Fitting a nanobody to the bacterial protein ParE

A glutamate sits on a helix of the plasmid stabilization protein ParE, placing a negative charge beside a patch of nonpolar side chains. Together with a second helix and a short strand, this is the site for our nanobody.

The target sequence is MARYWLSAAAQADIIDILARTQERFGVDARHRYEALIVAAIRDIAENPIRPGAPERPELGAGTRSWHLRHSRDRARTDTGTVRRPRHLIVFRTNASDIVEIGRVLHDAMELARHRPTESDWS

The starting nanobody is EVQLVESGGGVVQPGGSLRLSCAASGFTFSLYDMYWYRQAAGIERELIASISRRGSTNYVDSVKGRFTISRDNSENTMYLQMNSLRAEDTGLYYCATPYILLNPNELVWGQGTLVTVSS

Modelled complex:
């Protein structure tokens, strides 16, 4: 059973990413990126300390990141895969071993400036 | 807009058959597990059948062997073939999906289609 929680901020990040992808690159690109994000959430929920999920203490105690590139091969659609994934998931595991997803950020961002706030984790 | 729309309900005699459909739109149907629930008058919705994104199926004992869930990803549609219908199968039938942009305990629901089994 996948055990994860999406913060309101992470949900907003995902909605914005998919809307902008569709606007700029069309419906097929949106579908590929949706498949990629879904695969990534499933990957970190299955094993939140897997290789490719480094600790990020500058973003908060117990915080890790997962770059979407690591899920690319598990996210194929009828039109292929995302060629150059550009985002990472910021997450942590709570005391009940639920994976809490705080943000989904572009990899060119200064991550400390966009770290999850206290309310994002609630 | 994420949407699920059920159809195929109606009135049927005991022993009869119905085929329900669940048409999905606004999301990538093939990425998600799909569920059928039913709700008899005065009780809470109950899960009766599920089909995973990869096609694996599960049923509650009360419908096993009589109901068959299936999906057609090219048509964005899930089906429920209901055979050997009984009076206790009467109720509203809902399709649902754990759309990933919601938490795992939150489902997207259709509006329901009514099945009445009466003599």
């Amino acid at each position: 059973m996948a055990r994860y929680w999406l913060s309101a901020a992470a949900q907003a990040d995902i909605i914005d990413i998919l809307a902008r992808t569709q606007e700029r690159f069309g419906v097929d690109a949106r579908h590929r990126y949706e498949a990629l994000i879904v695969a990534a959430i499933r990957d970190i929920a299955e094993n939140p300390i897997r290789p490719g999920a480094p600790e990020r203490p500058e973003l908060g105690a117990g915080t890790r990141s997962w770059h979407l590139r690591h899920s690319r091969d598990r996210a194929r659609t009828d039109t292929g895969t995302v060629r150059r994934p550009r985002h990472l998931i910021v997450f942590r595991t709570n005391a009940s071993d639920i994976v809490e997803i705080g943000r989904v950020l572009h990899d060119a961002m200064e991550l400390a400036r966009h770290r999850p706030t206290e309310s994002d984790w609630s | 807009e994420v949407q699920l729309v059920e159809s195929g309900g109606g009135v049927v005699q005991p022993g009869g058959s119905l085929r329900l459909s669940c048409a999905a739109s606004g999301f990538t149907f093939s990425l998600y597990d799909m569920y059928w629930y039913r709700q008899a008058a005065g009780i809470e919705r109950e899960l009766i059948a599920s089909i995973s994104r990869r096609g694996s199926t599960n049923y509650v004992d009360s419908v096993k062997g009589r109901f068959t869930i299936s999906r057609d990803n090219s048509e964005n549609t899930m089906y429920l073939q209901m055979n050997s219908l009984r009076a206790e199968d009467t109720g509203l039938y809902y399709c649902a999906t754990p759309y990933i942009l919601l938490n795992p305990n939150e489902l997207v629901w259709g509006q329901g289609t009514l099945v009445t089994v009466s003599s």

Every structure and effect here is computed, and none comes from a measurement. Residues are numbered sequentially along each chain, without an antibody scheme.

That glutamate is ParE's Glu34. At the start, the nanobody's CDR1 loop hydrogen-bonds to it, CDR2 lies against target Arg42, and CDR3 reaches from the helices to the strand at target Tyr4, Trp5 and Leu6. Each mutant is made from, and compared with, the best nanobody so far, which we call the parent.

We begin in CDR1 with Leu31Gln/Tyr32Trp. Leu31 rests on target Glu34 and Ala35, its backbone bonded to Arg42, while Tyr32 hydrogen-bonds to Glu34 and touches Val38. The predicted effect is negative. The mutant cannot be placed reliably, so we cannot say whether added polarity or added bulk is responsible.

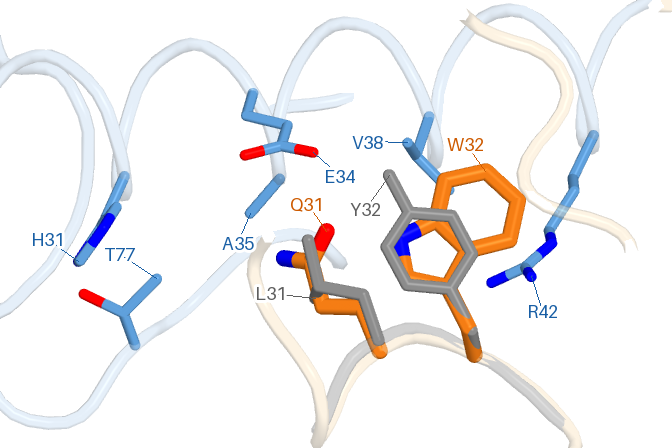
Leu31Gln/Tyr32Trp is laid onto the parent's pose near Glu34 and Val38, with old side chains gray, new ones orange and target residues blue. The close-ups each come from a single predicted structure, whose polar contacts are dashed; the text counts only contacts that most of the models share.

Next comes Thr28Val/Ile100Leu. Thr28, in CDR1, touches target His31 and hydrogen-bonds to Glu34; Ile100, in CDR3, meets target Tyr4, Val38 and Ile41. Computed binding goes up sharply, and this becomes the parent. Val28 lies against His31 and Glu34, bonding to the latter through its backbone. Leu100 adds contact with Arg42 and a backbone bond to Tyr4. Closer packing in either loop could explain the gain.

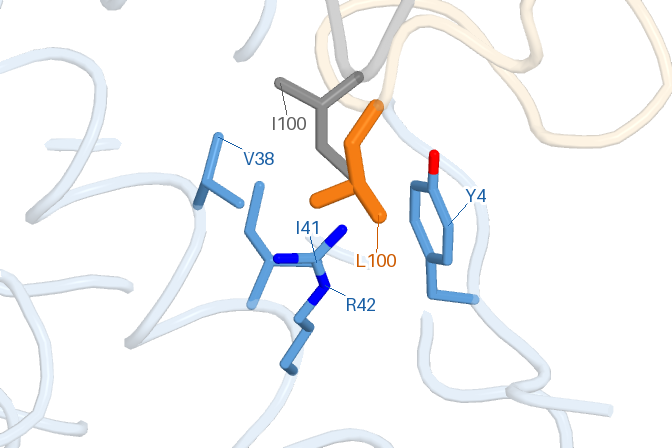
Ile100Leu is shown among target Tyr4, Val38, Ile41 and Arg42.

Tyr99Ala removes a CDR3 ring that only grazes target Tyr4 and Glu34. By the model, this mutant is less likely to bind. Alanine makes no lasting contact, and the binder's Leu100 loses Tyr4 and Arg42, so the tyrosine may help position its neighbor.

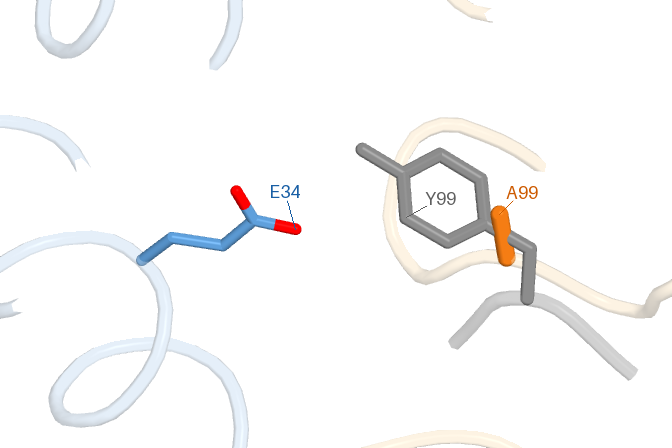
Tyr99Ala appears beside target Glu34.

Leu31Ile moves the branch point of a side chain now touching target Glu34, Ala35 and Val38. The substitution is predicted to be advantageous, and we carry it forward. Ile31 keeps Ala35, Val38 and the backbone bond to Arg42, while binder Tyr32 settles against Glu34. In CDR3, Tyr99 gains a hydrogen bond to target Arg30, and Leu100 trades Tyr4 and Val38 for target Leu18. A small change of shape seems to reseat both loops.

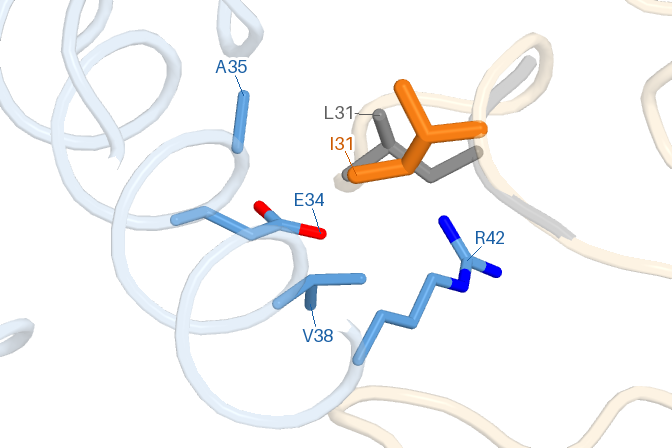
Leu31Ile faces target Glu34, Ala35, Val38 and Arg42.

Val28Ile/Tyr32Asp changes two residues that both touch and hydrogen-bond to target Glu34. The pair is predicted to be very damaging, and no dependable pose emerges. An aspartate near that glutamate would plausibly be repelled, though the larger isoleucine may contribute.

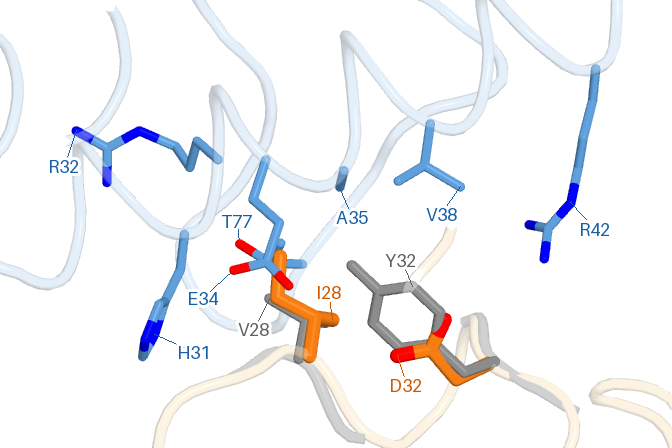
Val28Ile/Tyr32Asp is overlaid on the parent's pose by target His31, Glu34 and Val38.

In CDR3, consider Leu101Gln/Leu102Phe. Leu101, originally against target Ile14, now lies on Tyr4, Val38, Ile41 and Arg42, with a backbone bond to Tyr4; Leu102 touches target Gln11. Computed binding goes down steeply. Gln101 merely brushes the strand, while Phe102 takes over the Tyr4 bond and meets Leu6. Lost nonpolar packing is a likely cause.

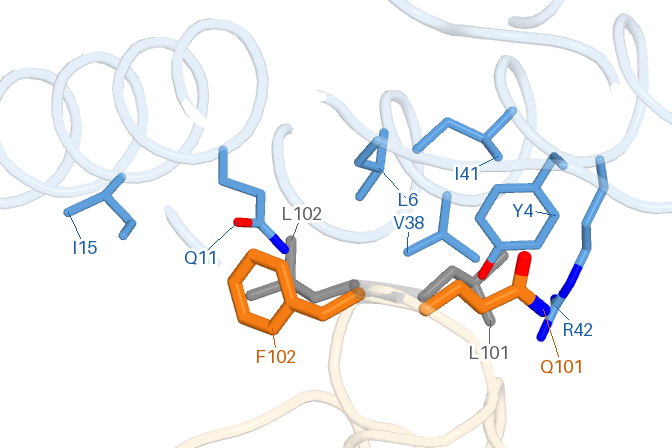
Leu101Gln/Leu102Phe is seen with target Tyr4, Leu6, Gln11 and Ile41.

Leu101His puts a polar ring in place of that same leucine on target Tyr4, Val38, Ile41 and Arg42. This is predicted to destabilize the complex. Yet histidine keeps those contacts and adds hydrogen bonds to Tyr4 and Arg42. Perhaps these fail to repay the cost of taking the ring out of water.

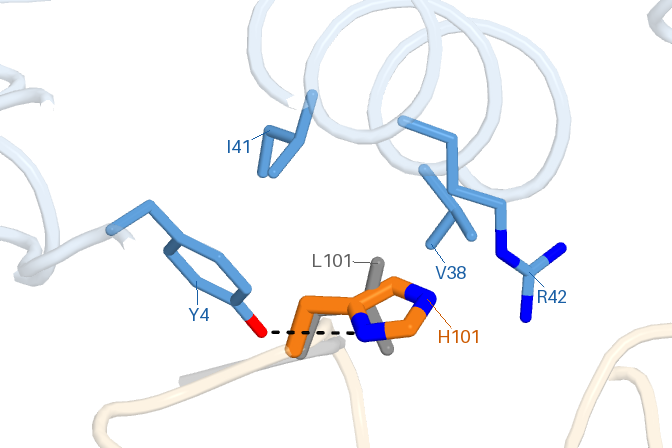
Leu101His sits among target Tyr4, Val38, Ile41 and Arg42.

Ile31Leu/Arg53Gly alters the isoleucine on target Ala35 and Val38, and the CDR2 arginine against target Arg42. The predicted effect is strongly negative, with no trustworthy placement. Removing a like charge might seem helpful, but glycine also gives up packing and loosens the loop, and leucine undoes an earlier gain.

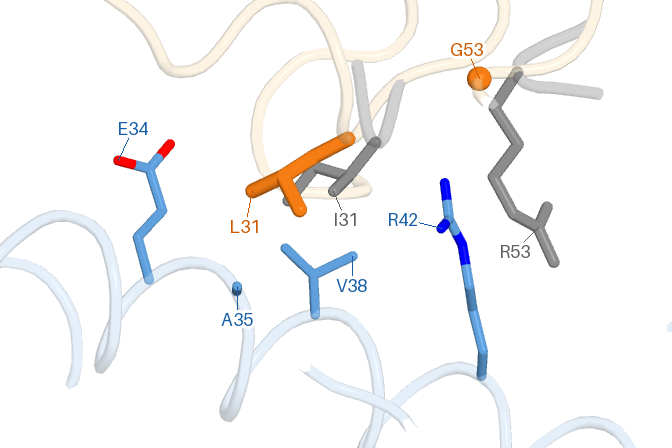
Ile31Leu/Arg53Gly is drawn with target Ala35, Val38 and Arg42.

With Leu101Phe/Leu102Asp, a ring replaces the leucine on target Val38 and Ile41, and an acid replaces the one on Gln11. The model makes this mutant far less likely to bind. The nanobody adopts a different pose, with Phe101 on target Arg30 and Asp102 skimming target Gln22, which suggests the pair fits the original site poorly.

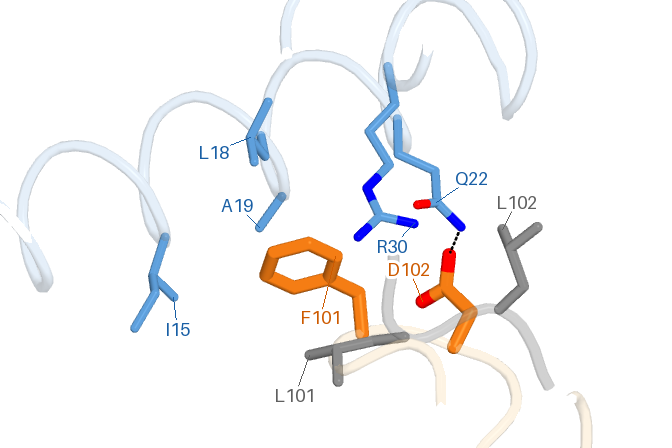
Leu101Phe/Leu102Asp is shown near target Leu18, Gln22 and Arg30, with the parent laid onto the new pose.

Back in CDR1, Ile31Leu/Tyr32Trp changes two residues touching target Val38, including the tyrosine bonded to Glu34. Computed binding falls a long way, and the pose is uncertain. Tryptophan is larger and lacks the hydroxyl, which may compound the cost of restoring leucine.

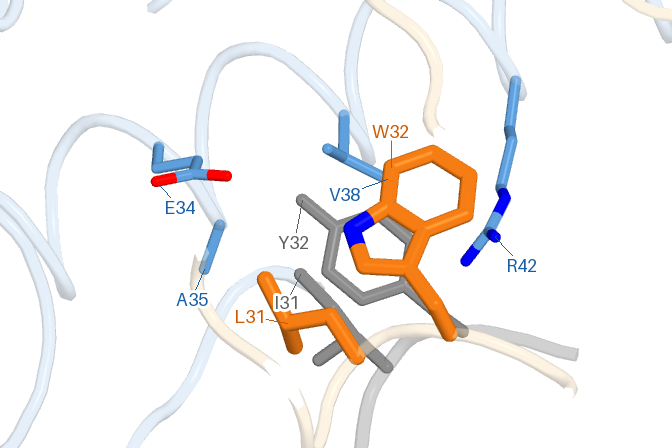
Ile31Leu/Tyr32Trp appears with target Glu34, Ala35 and Val38.

Leu102Arg gives a charge to the position touching target Gln11. It is predicted to be damaging. Arg102 makes a backbone bond to target Tyr4, but binder Leu100 slides back toward Tyr4 and Val38, and Tyr99 loses its bond to Arg30. That rearrangement may be the cost.

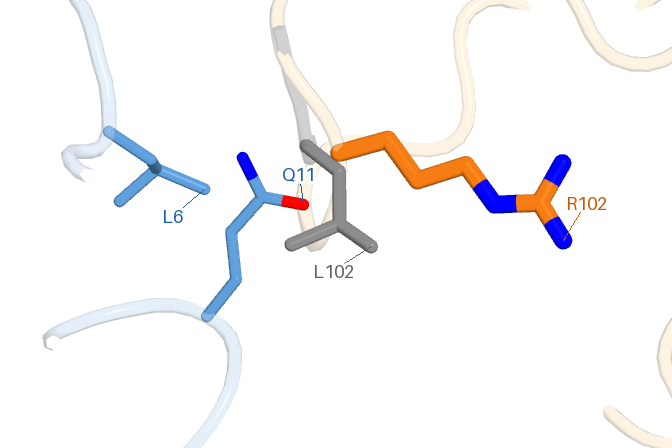
Leu102Arg is shown beside target Leu6 and Gln11.

Now take Leu100Tyr/Asn103Met. Leu100 contacts target Leu18 and Glu34, while Asn103 lies along target Trp5 and Leu6 and hydrogen-bonds to the Leu6 backbone. Together they are predicted to destabilize the complex severely. Without a reliable pose, crowding by tyrosine and loss of the asparagine's bond both remain possible reasons.

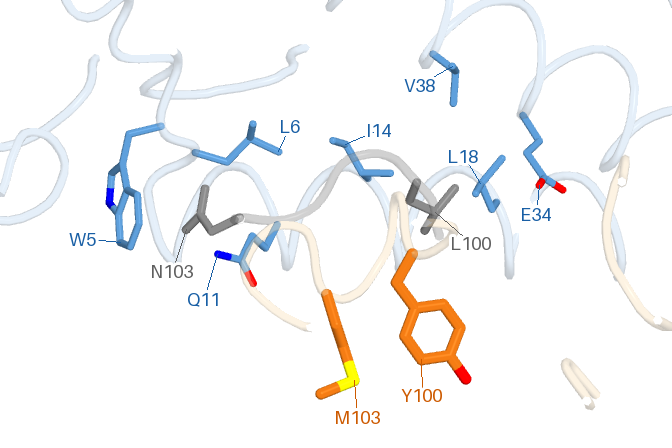
Leu100Tyr/Asn103Met is laid onto the parent's pose near target Trp5, Leu6, Leu18 and Glu34.

Val28Phe/Leu102Ile enlarges the residue on target His31 and Glu34 and reshapes the one on Gln11. The predicted effect is large and negative. Phe28 actually adds target Ala35 and Thr77, but Ile102 finds no steady partner, binder Leu100 leaves Leu18 and Glu34, and Tyr99 loses its Arg30 bond. The disturbance in CDR3 may outweigh the extra packing.

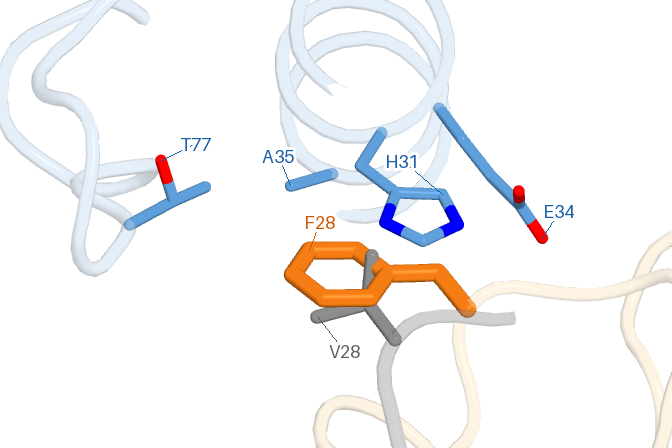
Val28Phe is seen against target His31, Glu34, Ala35 and Thr77.

Gly26Leu/Leu101Phe changes a CDR1 glycine that skims target Arg30 and His31, and the leucine on Tyr4, Val38 and Ile41. Binding becomes much less likely, by the model. Phe101 packs broadly across both helices, but Leu26 holds nothing, and binder Val28 and Tyr99 lose their hydrogen bonds. Possibly CDR1 needs glycine's flexibility, though the two effects cannot be separated.

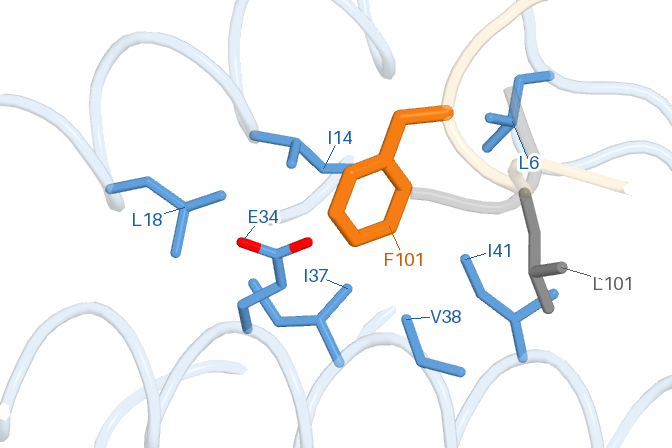
Leu101Phe lies among target Ile14, Leu18, Ile37, Val38 and Ile41.

Leu100Val/Leu101His shortens the residue on target Leu18 and Glu34, and again replaces its neighbor on Tyr4, Val38, Ile41 and Arg42. Computed binding goes up greatly, giving us a new parent. Val100 nestles against target Ile14, Glu34, Ile37 and Val38. His101 moves to target Ile14 and Ile15, its backbone bonded to Gln11, and binder Asn105 reaches Trp5. Since histidine alone was unfavorable, the smaller valine may let it find a better seat, although valine was never tried alone.

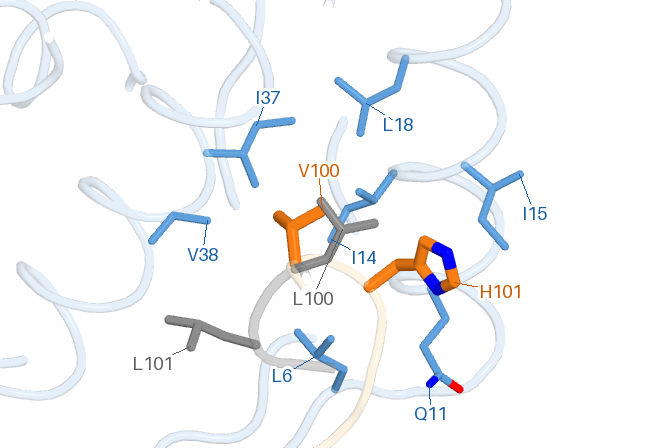
Leu100Val/Leu101His is shown with target Gln11, Ile14, Ile15, Ile37 and Val38.

In Tyr99Leu/Pro104Leu, we replace the tyrosine that bonds to target Arg30 and touches Glu34, and the proline resting on target Ala2 and Tyr4. This is predicted to be highly damaging. No clear pose results; losing a hydrogen bond, the proline's stiffness, or both could be why.

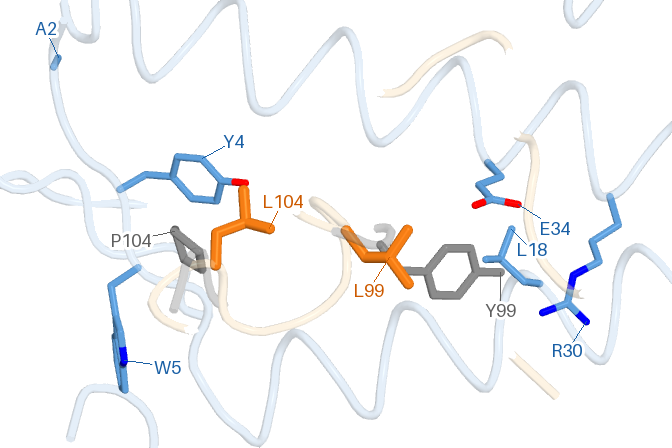
Tyr99Leu/Pro104Leu appears with target Ala2, Tyr4, Arg30 and Glu34.

Ile31Leu/Tyr32Phe restores leucine over target Ala35 and Val38 and strips the hydroxyl from the tyrosine bonded to Glu34. Computed binding drops heavily, and the nanobody has no well-defined placement. Leucine alone made a smaller difference, which suggests that the hydroxyl matters.

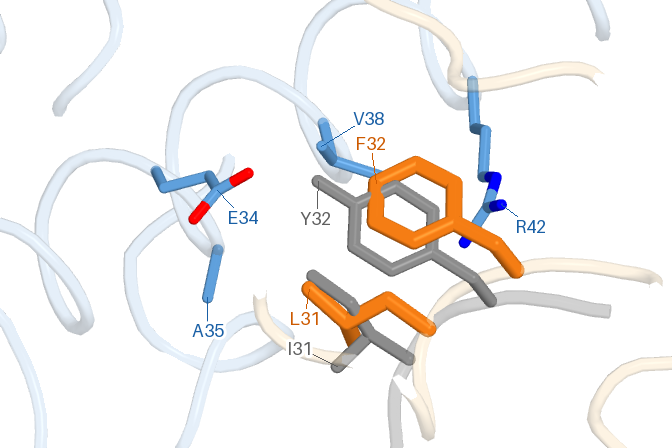
Ile31Leu/Tyr32Phe is drawn near target Glu34, Ala35 and Val38.

The best design overall is therefore Thr28Val/Leu31Ile/Ile100Val/Leu101His, confidently modelled and predicted to be far more likely to bind than the start.

Its sequence is EVQLVESGGGVVQPGGSLRLSCAASGFVFSIYDMYWYRQAAGIERELIASISRRGSTNYVDSVKGRFTISRDNSENTMYLQMNSLRAEDTGLYYCATPYVHLNPNELVWGQGTLVTVSS

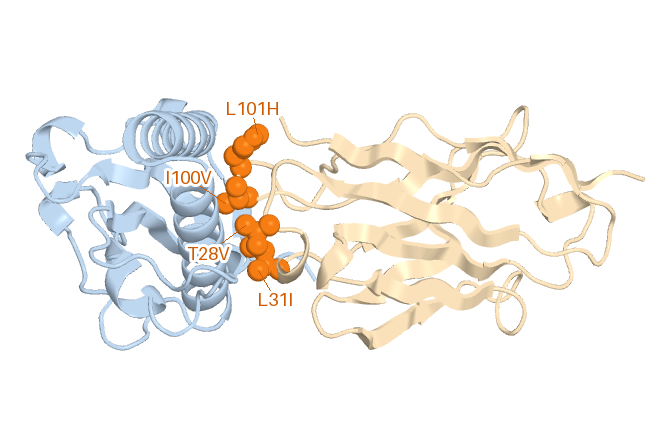
The whole final complex shows ParE in pale blue and the nanobody in pale orange, with side chains that differ from the start as orange spheres.

So what does ParE want from a binder? In CDR1, the predictions favor compact, branched, nonpolar residues at 28 and 31, and a tyrosine at 32 to hydrogen-bond with target Glu34. In CDR3, they favor Tyr99 reaching target Arg30, and a small Val100 between the helices paired with His101 on target Ile14 and Ile15. The binder's Asn103 and Pro104 cover the target strand.

The predictions argue against alanine at 99, arginine at 102, and histidine at 101 while leucine occupies 100. Every mutant that replaces Tyr32 or Leu102 fares worse, as do those replacing Gly26, Arg53, Asn103 or Pro104, though most of that evidence comes from paired substitutions. Throughout, they favor side chains that let the loops sit well together over bulky rings that merely add contacts of their own.